# Nanobody variants against a Xanthomonadales peptidase A2 domain-containing protein

The target is a peptidase A2 domain-containing protein from Xanthomonadales, possibly a single domain of it: MHGVDLGFQVRGDGQRSMHFPSMPMTVAGEELHVLLDTGATATLGEDAAAVFGLPAGTPVGTSFIEREVFERWAAAHPEWRVLGRGDALRGQSFRMIEVPELVIGGLAIGPVWFTERPPGAFQKYMASMMDRPTWGALGGSAFRHVRMVVDYPAARAWFSPGPKPTR

The starting nanobody, numbered sequentially along the chain, is: EVQLVESGGGVVQPGRSLRLSCAASGFTLSDYNMHWVRQAPGKGLEWIGNINSEGNTDYNPSLKSLVTISRDDSTNTLYLQMNSLRAEDTAIYYCARSARGSIFPEYWGKGTLVTVSS

This is the structural model for those sequences.
Amino acid sequence: MHGVDLGFQVRGDGQRSMHFPSMPMTVAGEELHVLLDTGATATLGEDAAAVFGLPAGTPVGTSFIEREVFERWAAAHPEWRVLGRGDALRGQSFRMIEVPELVIGGLAIGPVWFTERPPGAFQKYMASMMDRPTWGALGGSAFRHVRMVVDYPAARAWFSPGPKPTR
Amino acid sequence: EVQLVESGGGVVQPGRSLRLSCAASGFTLSDYNMHWVRQAPGKGLEWIGNINSEGNTDYNPSLKSLVTISRDDSTNTLYLQMNSLRAEDTAIYYCARSARGSIFPEYWGKGTLVTVSS
Repeated sequence: MHGVDLGFQVRGDGQRSMHFPSMPMTVAGEELHVLLDTGATATLGEDAAAVFGLPAGTPVGTSFIEREVFERWAAAHPEWRVLGRGDALRGQSFRMIEVPELVIGGLAIGPVWFTERPPGAFQKYMASMMDRPTWGALGGSAFRHVRMVVDYPAARAWFSPGPKPTR
Repeated sequence: EVQLVESGGGVVQPGRSLRLSCAASGFTLSDYNMHWVRQAPGKGLEWIGNINSEGNTDYNPSLKSLVTISRDDSTNTLYLQMNSLRAEDTAIYYCARSARGSIFPEYWGKGTLVTVSS
């Protein structure tokens, strides 16, 4: 059984003030806390469209990582694939990085594509609604590798290997 | 230029209802996940809820029975209906935009102040 504790922001009386769960993940031996965000979505840019085998402009599940961590990963791991025009927003374009393996609840999964987000997106904004500072979000690009059960009242999630992804 | 402009705030008596508006320009509301967030004086931000590109809503569990989010695609306007207002609902109310299906906002409005006072 591969379980994690979910973190929720609470008030002074111990009741939840928000329902945004944080969870831990381990990437290359470093534990990071992220938002569990199954709805995290990228709109494929030209570079990503070619790699994913889908038309540019297609929405896909992604995960997010703040720029500081993105740049640390890319510098430390030049063999990890980086796409310059990975996610296309109106008037903006964000990079994507393929993390070959990450660990959640003791379960190794991968590869997982992360889409870059600007500085402060998690460390400033989301931190005000989370139980702790987070560096990104795990979404469909991670959870496609697993079957996941989330127990919000118990603040727990469990993972087991899922079907092999096709991309 | 992406802009979000909230309006409809003001002083309102306890027990009354209020509808806030958020006029969007520079993008089409139905392409994004739209949020309402509030900040009471001296407090942190409190997420109220969202409406996604397909029109489905999700709400903060503590507020779910008191608020309704809707949008009018013909006027590119987001709405927040608040019922049975109480003093603790006094706050600056912001609308915010995130990518489809994400709870992660990328653009914010300037906010509109709601004061609930007898």

All structures and binding effects here are computed, and it would take experiments to confirm them.

1. The E106L mutation, in the nanobody's CDR3, is predicted to hurt binding relative to the starting design, our first reference. Neither molecule can be placed reliably on the target, so there are no contacts to explain the cost of trading an acid for a hydrophobic side chain. The glutamate stays.

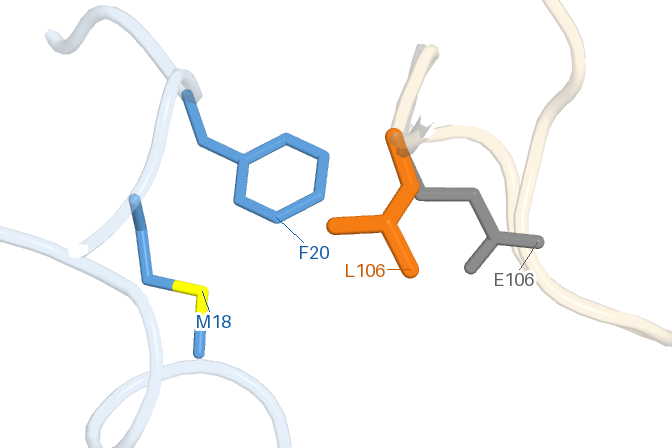
E106L near target M18 and F20, with the old binder laid onto the new pose, the old side chain in gray, the new one in orange and target residues in blue. Only one of the repeated predictions is pictured each time, with dashes for its possible hydrogen bonds; only those that persist from model to model count as bonds in the text.

2. The S102Y variant, also in CDR3, is compared with the reference, and its predicted binding is worse. A small hydroxyl side chain becomes a bulky aromatic one, but the pose is uncertain both before and after, so we cannot say what the ring meets. We keep the serine.

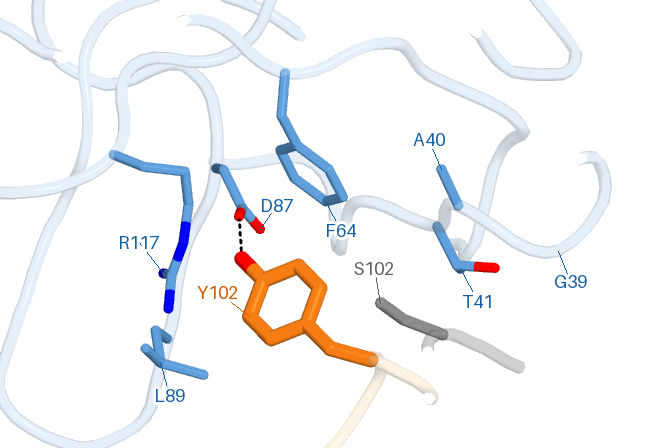
S102Y with target residues including G39, T41, F64 and R117.

3. Versus the reference, I103L is predicted to bind far better. The nanobody now takes up a well-defined pose, in which this CDR3 leucine lies against target F20 and L35 while its backbone hydrogen-bonds to target D37. Leucine and isoleucine are isomers, so the gain probably comes from shape: moving the branch one carbon away from the main chain may suit both the hydrophobic patch and the backbone geometry. This variant becomes the reference.

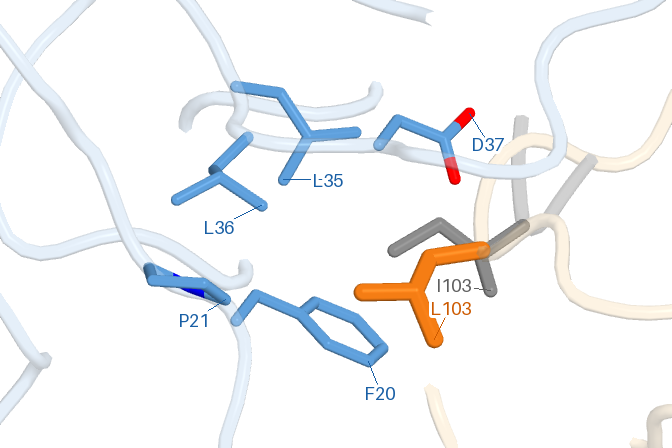
I103L with target F20, P21, L35, L36 and D37.

4. The Y107D mutation is about neutral for predicted binding. At the end of CDR3, the tyrosine rests on target L89 and R90. Aspartate lets go of the leucine but stays against the arginine and forms a salt bridge with it, so the charge pair plausibly pays for the lost packing. The reference keeps its tyrosine.

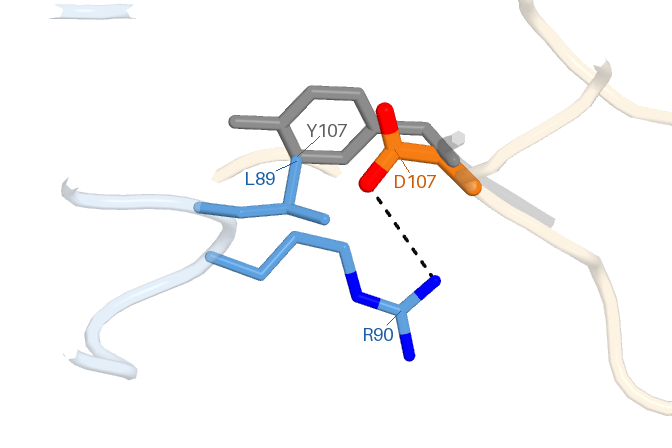
Y107D beside target L89 and R90.

5. Set against the reference, the Y107T variant has worse computed binding. Threonine also keeps target R90 and loses target L89, but it has no charge to offer in return. An unfavorable approach between nanobody E106 and target D87 disappears too, without rescuing the variant. Taken with the aspartate, this suggests that position 107 needs either a broad ring or a charge that complements the arginine.

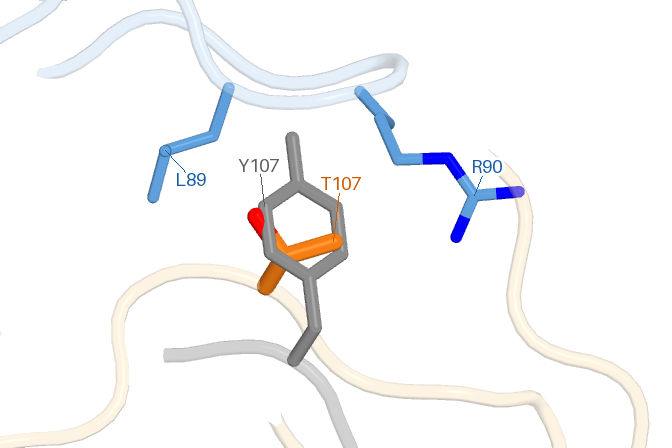
Y107T beside target L89 and R90.

6. Versus the reference, E106W is expected to bind far worse. The glutamate sits uncomfortably near target D87, but it also forms a salt bridge with target R117, leans on target L89 and hydrogen-bonds through its backbone to target R90. With tryptophan, the complex no longer has a trustworthy pose. Lost charge, added bulk or both could be responsible.

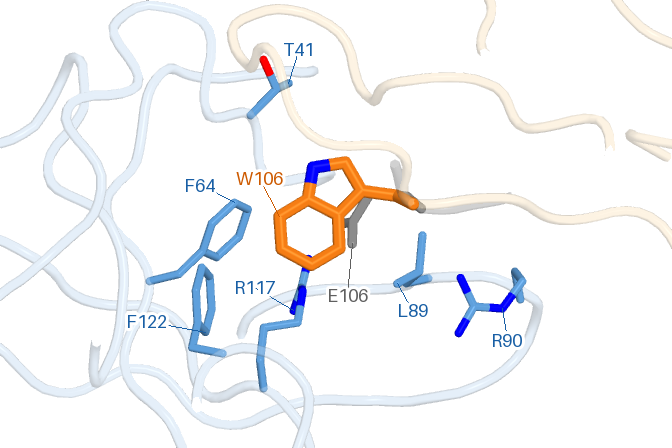
E106W laid onto the earlier design's pose, with target residues including L89, R90 and R117.

7. The S102K mutation badly hurts predicted binding. In the reference, the serine hydrogen-bonds to target D37 and fits against target G39. One might expect a lysine to pair with that aspartate, yet the variant cannot be placed with confidence. The likely reading is that this spot, close against a target loop, has room only for a short side chain.

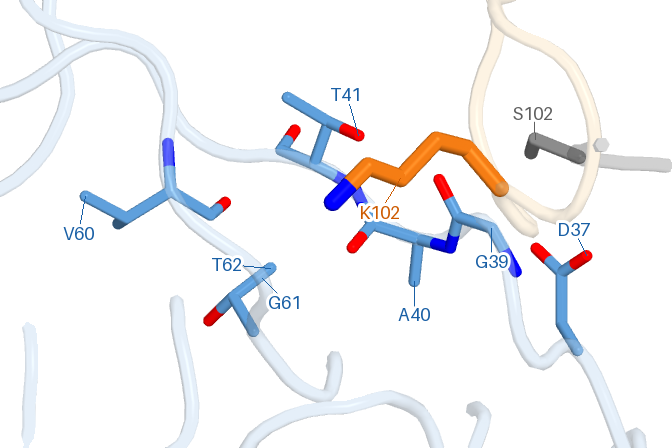
S102K laid onto the earlier design's pose, with target residues including D37, G39 and T41.

8. The E106R variant is judged far worse than the reference in predicted binding. Reversing the charge could in principle relieve the repulsion from target D87, but it removes the partner of target R117 and would bring another positive group toward that arginine and target R90. No reliable pose emerges, so this electrostatic explanation remains an inference.

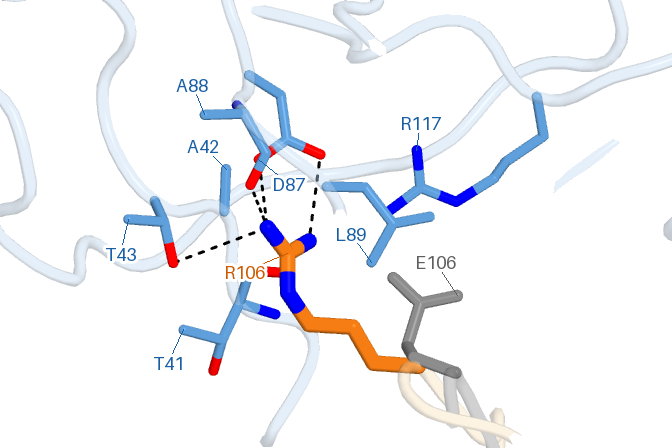
E106R with target residues including D87, L89 and R117.

9. Versus the reference, A99G is modelled to bind worse. This CDR3 alanine only grazes target G39 and T41, and glycine does the same. The difference appears two residues along, where nanobody G101 loses its main-chain hydrogen bond to the backbone of target G39. Glycine may loosen the loop enough to cost that bond.

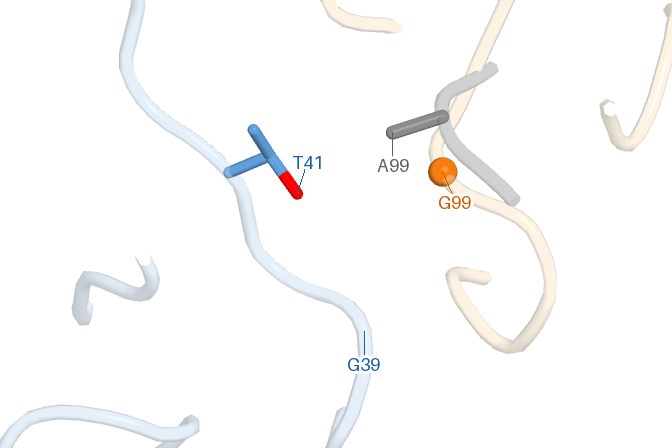
A99G beside target G39 and T41.

10. The A99N mutation leaves predicted binding about where it was. Asparagine turns the alanine's glancing contact into hydrogen bonds to target T41 and the backbone of target G39, and the backbone of nanobody G101 gains one to target T38. The added bonds bring no clear benefit, perhaps because these polar groups must give up water to make them. The reference retains alanine.

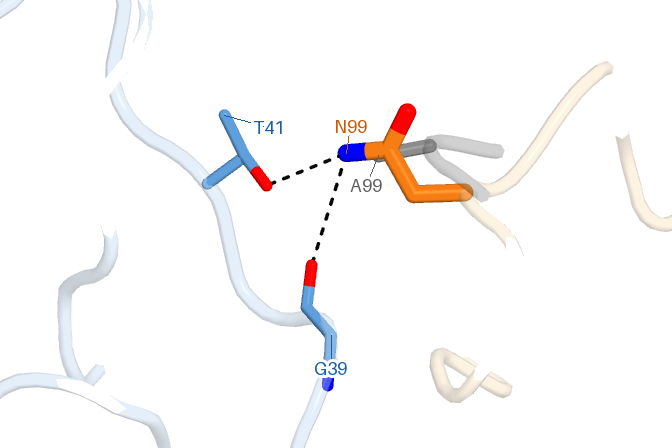
A99N beside target G39 and T41.

11. When the S102E variant is weighed against the reference, its computed binding is far worse. The serine's hydrogen bond to target D37 and its fit against target G39 give way to an uncertain pose. Glutamate is longer, cannot normally donate that bond and would put a negative charge beside the aspartate. Since lysine also fares badly, the sign of the charge is unlikely to be the whole story.

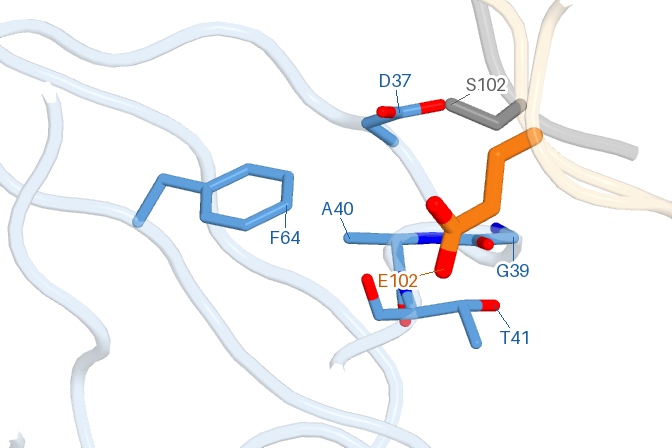
S102E laid onto the earlier design's pose, with target residues including D37, G39 and F64.

12. Versus the reference, F104S is predicted to bind about equally well. This CDR3 phenylalanine nestles among target F64, R117, A121, F122 and M126, of which serine reaches only F122. Nanobody E106 also loses both its salt bridge to target R117 and its unfavorable closeness to target D87. The contacts do not explain why shedding so much packing costs so little. The mutation is not carried forward.

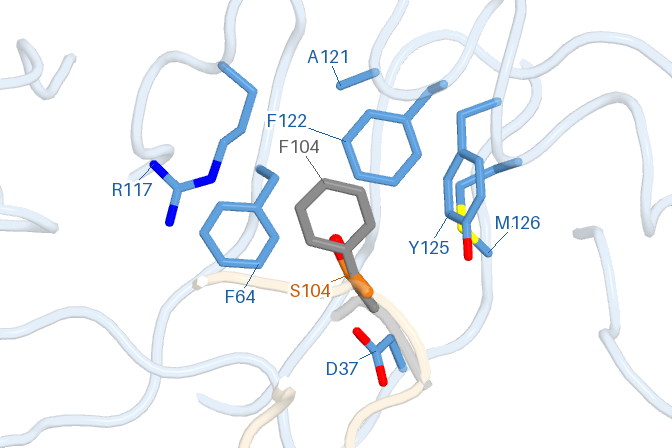
F104S with target residues including F64, R117, F122 and M126.

13. The L103M mutation is predicted to hurt binding severely. Leucine sits on target F20 and L35 with its backbone bonded to target D37, whereas methionine leaves the nanobody without a dependable pose. Isoleucine and methionine are both hydrophobic and close to leucine in size, and both do far worse. The site therefore seems to select for leucine's particular branched shape.

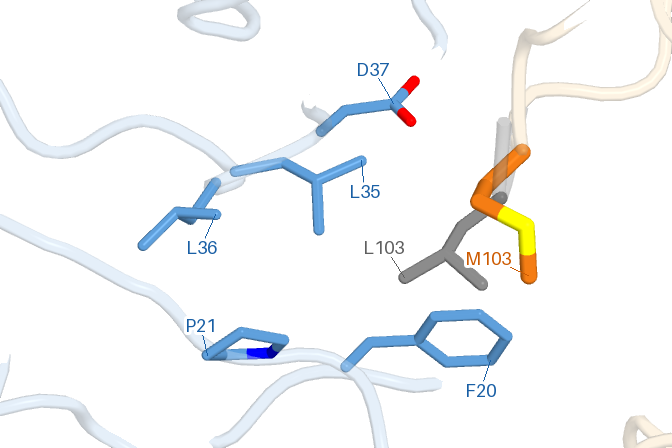
L103M with target F20, P21, L35, L36 and D37.

14. The P105W variant is compared with the reference, and its predicted binding is better. The CDR3 proline touches target Y125, while tryptophan lies instead against M126 and M129 in the same helical part of the target. Flexible methionines mold well to an indole ring, which probably accounts for the gain. Elsewhere, nanobody N60 loses contact with target M18, and nanobody E106 draws away from target D87 and L89. This variant, carrying I103L and P105W, becomes the reference.

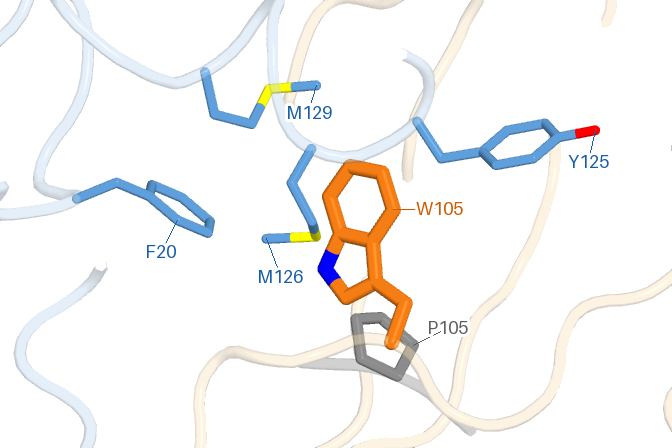
P105W with target F20, Y125, M126 and M129.

15. Versus the reference, E106K is expected to bind far worse. The glutamate's only contact at this stage is a hydrogen bond from its backbone to target R90, which lysine could in principle keep, yet the pose becomes unreliable. That contact does not explain the loss. Every replacement tried here removes the acid, so a longer-range attraction to target R90 and R117 may matter.

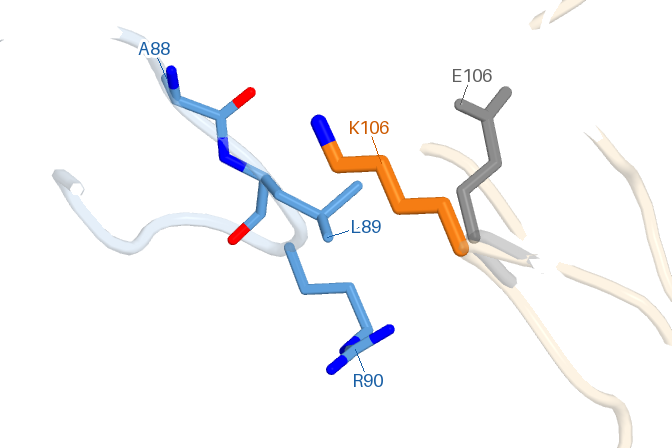
E106K laid onto the earlier design's pose, with target A88, L89 and R90.

16. The F104Y mutation helps predicted binding. The ring stays against target F64, R117 and F122, gives up target A121 and M126, and adds a hydrogen bond to that same arginine. Nanobody E106 also regains its contact with target L89. Tyrosine seems to suit a site of mixed character, offering a ring to the phenylalanines and a hydroxyl to the arginine. The mutation joins the reference.

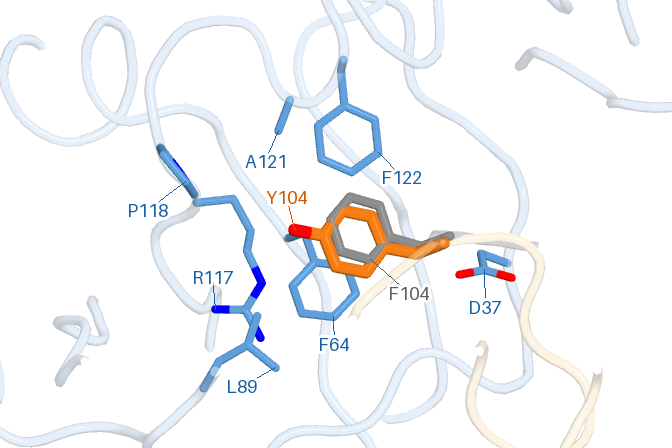
F104Y with target residues including F64, L89, R117 and F122.

17. Against the reference, the S102D variant is computed to bind far worse. Serine still hydrogen-bonds to target D37 and touches target G39, and with aspartate there is no convincing pose. Even this short replacement is poorly tolerated, probably because it exchanges a hydroxyl for a carboxylate facing another carboxylate. The serine stays.

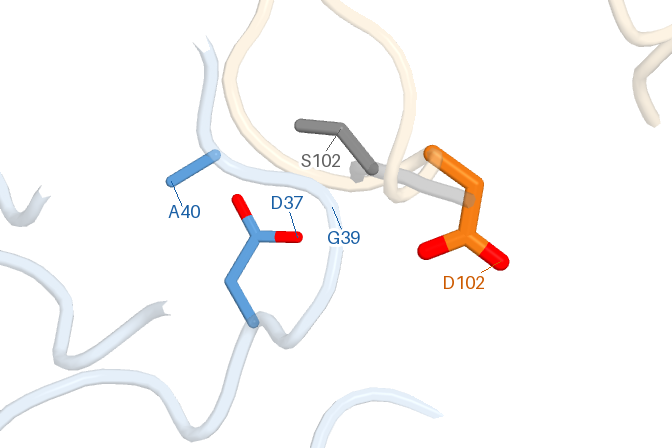
S102D beside target D37, G39 and A40.

The best design overall carries I103L, F104Y and P105W. It has a confidently modelled interface and is predicted to bind far better than the start.

Its sequence is: EVQLVESGGGVVQPGRSLRLSCAASGFTLSDYNMHWVRQAPGKGLEWIGNINSEGNTDYNPSLKSLVTISRDDSTNTLYLQMNSLRAEDTAIYYCARSARGSLYWEYWGKGTLVTVSS

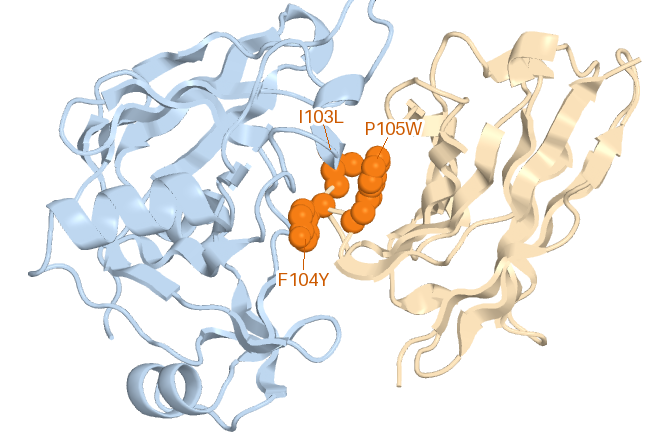
The whole final complex, with the target in pale blue, the nanobody in pale orange and the side chains that differ from the start as orange spheres.

In this model, CDR3 supplies the center of the interface. Nanobody G101, S102 and L103 hydrogen-bond to the target loop bearing D37 and G39, and the next four residues spread over target F64, R117, the methionine pair and the L89–R90 stretch. Around them, nanobody W47 covers target M18, F20 and M129, nanobody L45 meets target Y125 and S128, and nanobody W108 rests on target R90. Nanobody D58 in CDR2 hydrogen-bonds to target H19, with nanobody P61 alongside. None of these surrounding positions is varied, so their importance is untested.

The predictions favor, above all, leucine at nanobody position 103 against target F20 and L35, next to a small, neutral serine at 102 for target D37. They also favor tryptophan at 105 for target M126 and M129, and tyrosine at 104 to bond with target R117, although the serine result suggests that bulk alone counts for little there. Glutamate is preferred at 106. Position 107 accepts tyrosine or aspartate against target R90, and position 99 accepts alanine or asparagine. They weigh against isoleucine or methionine at 103, charged or bulky residues at 102, basic or hydrophobic residues at 106, threonine at 107 and glycine at 99.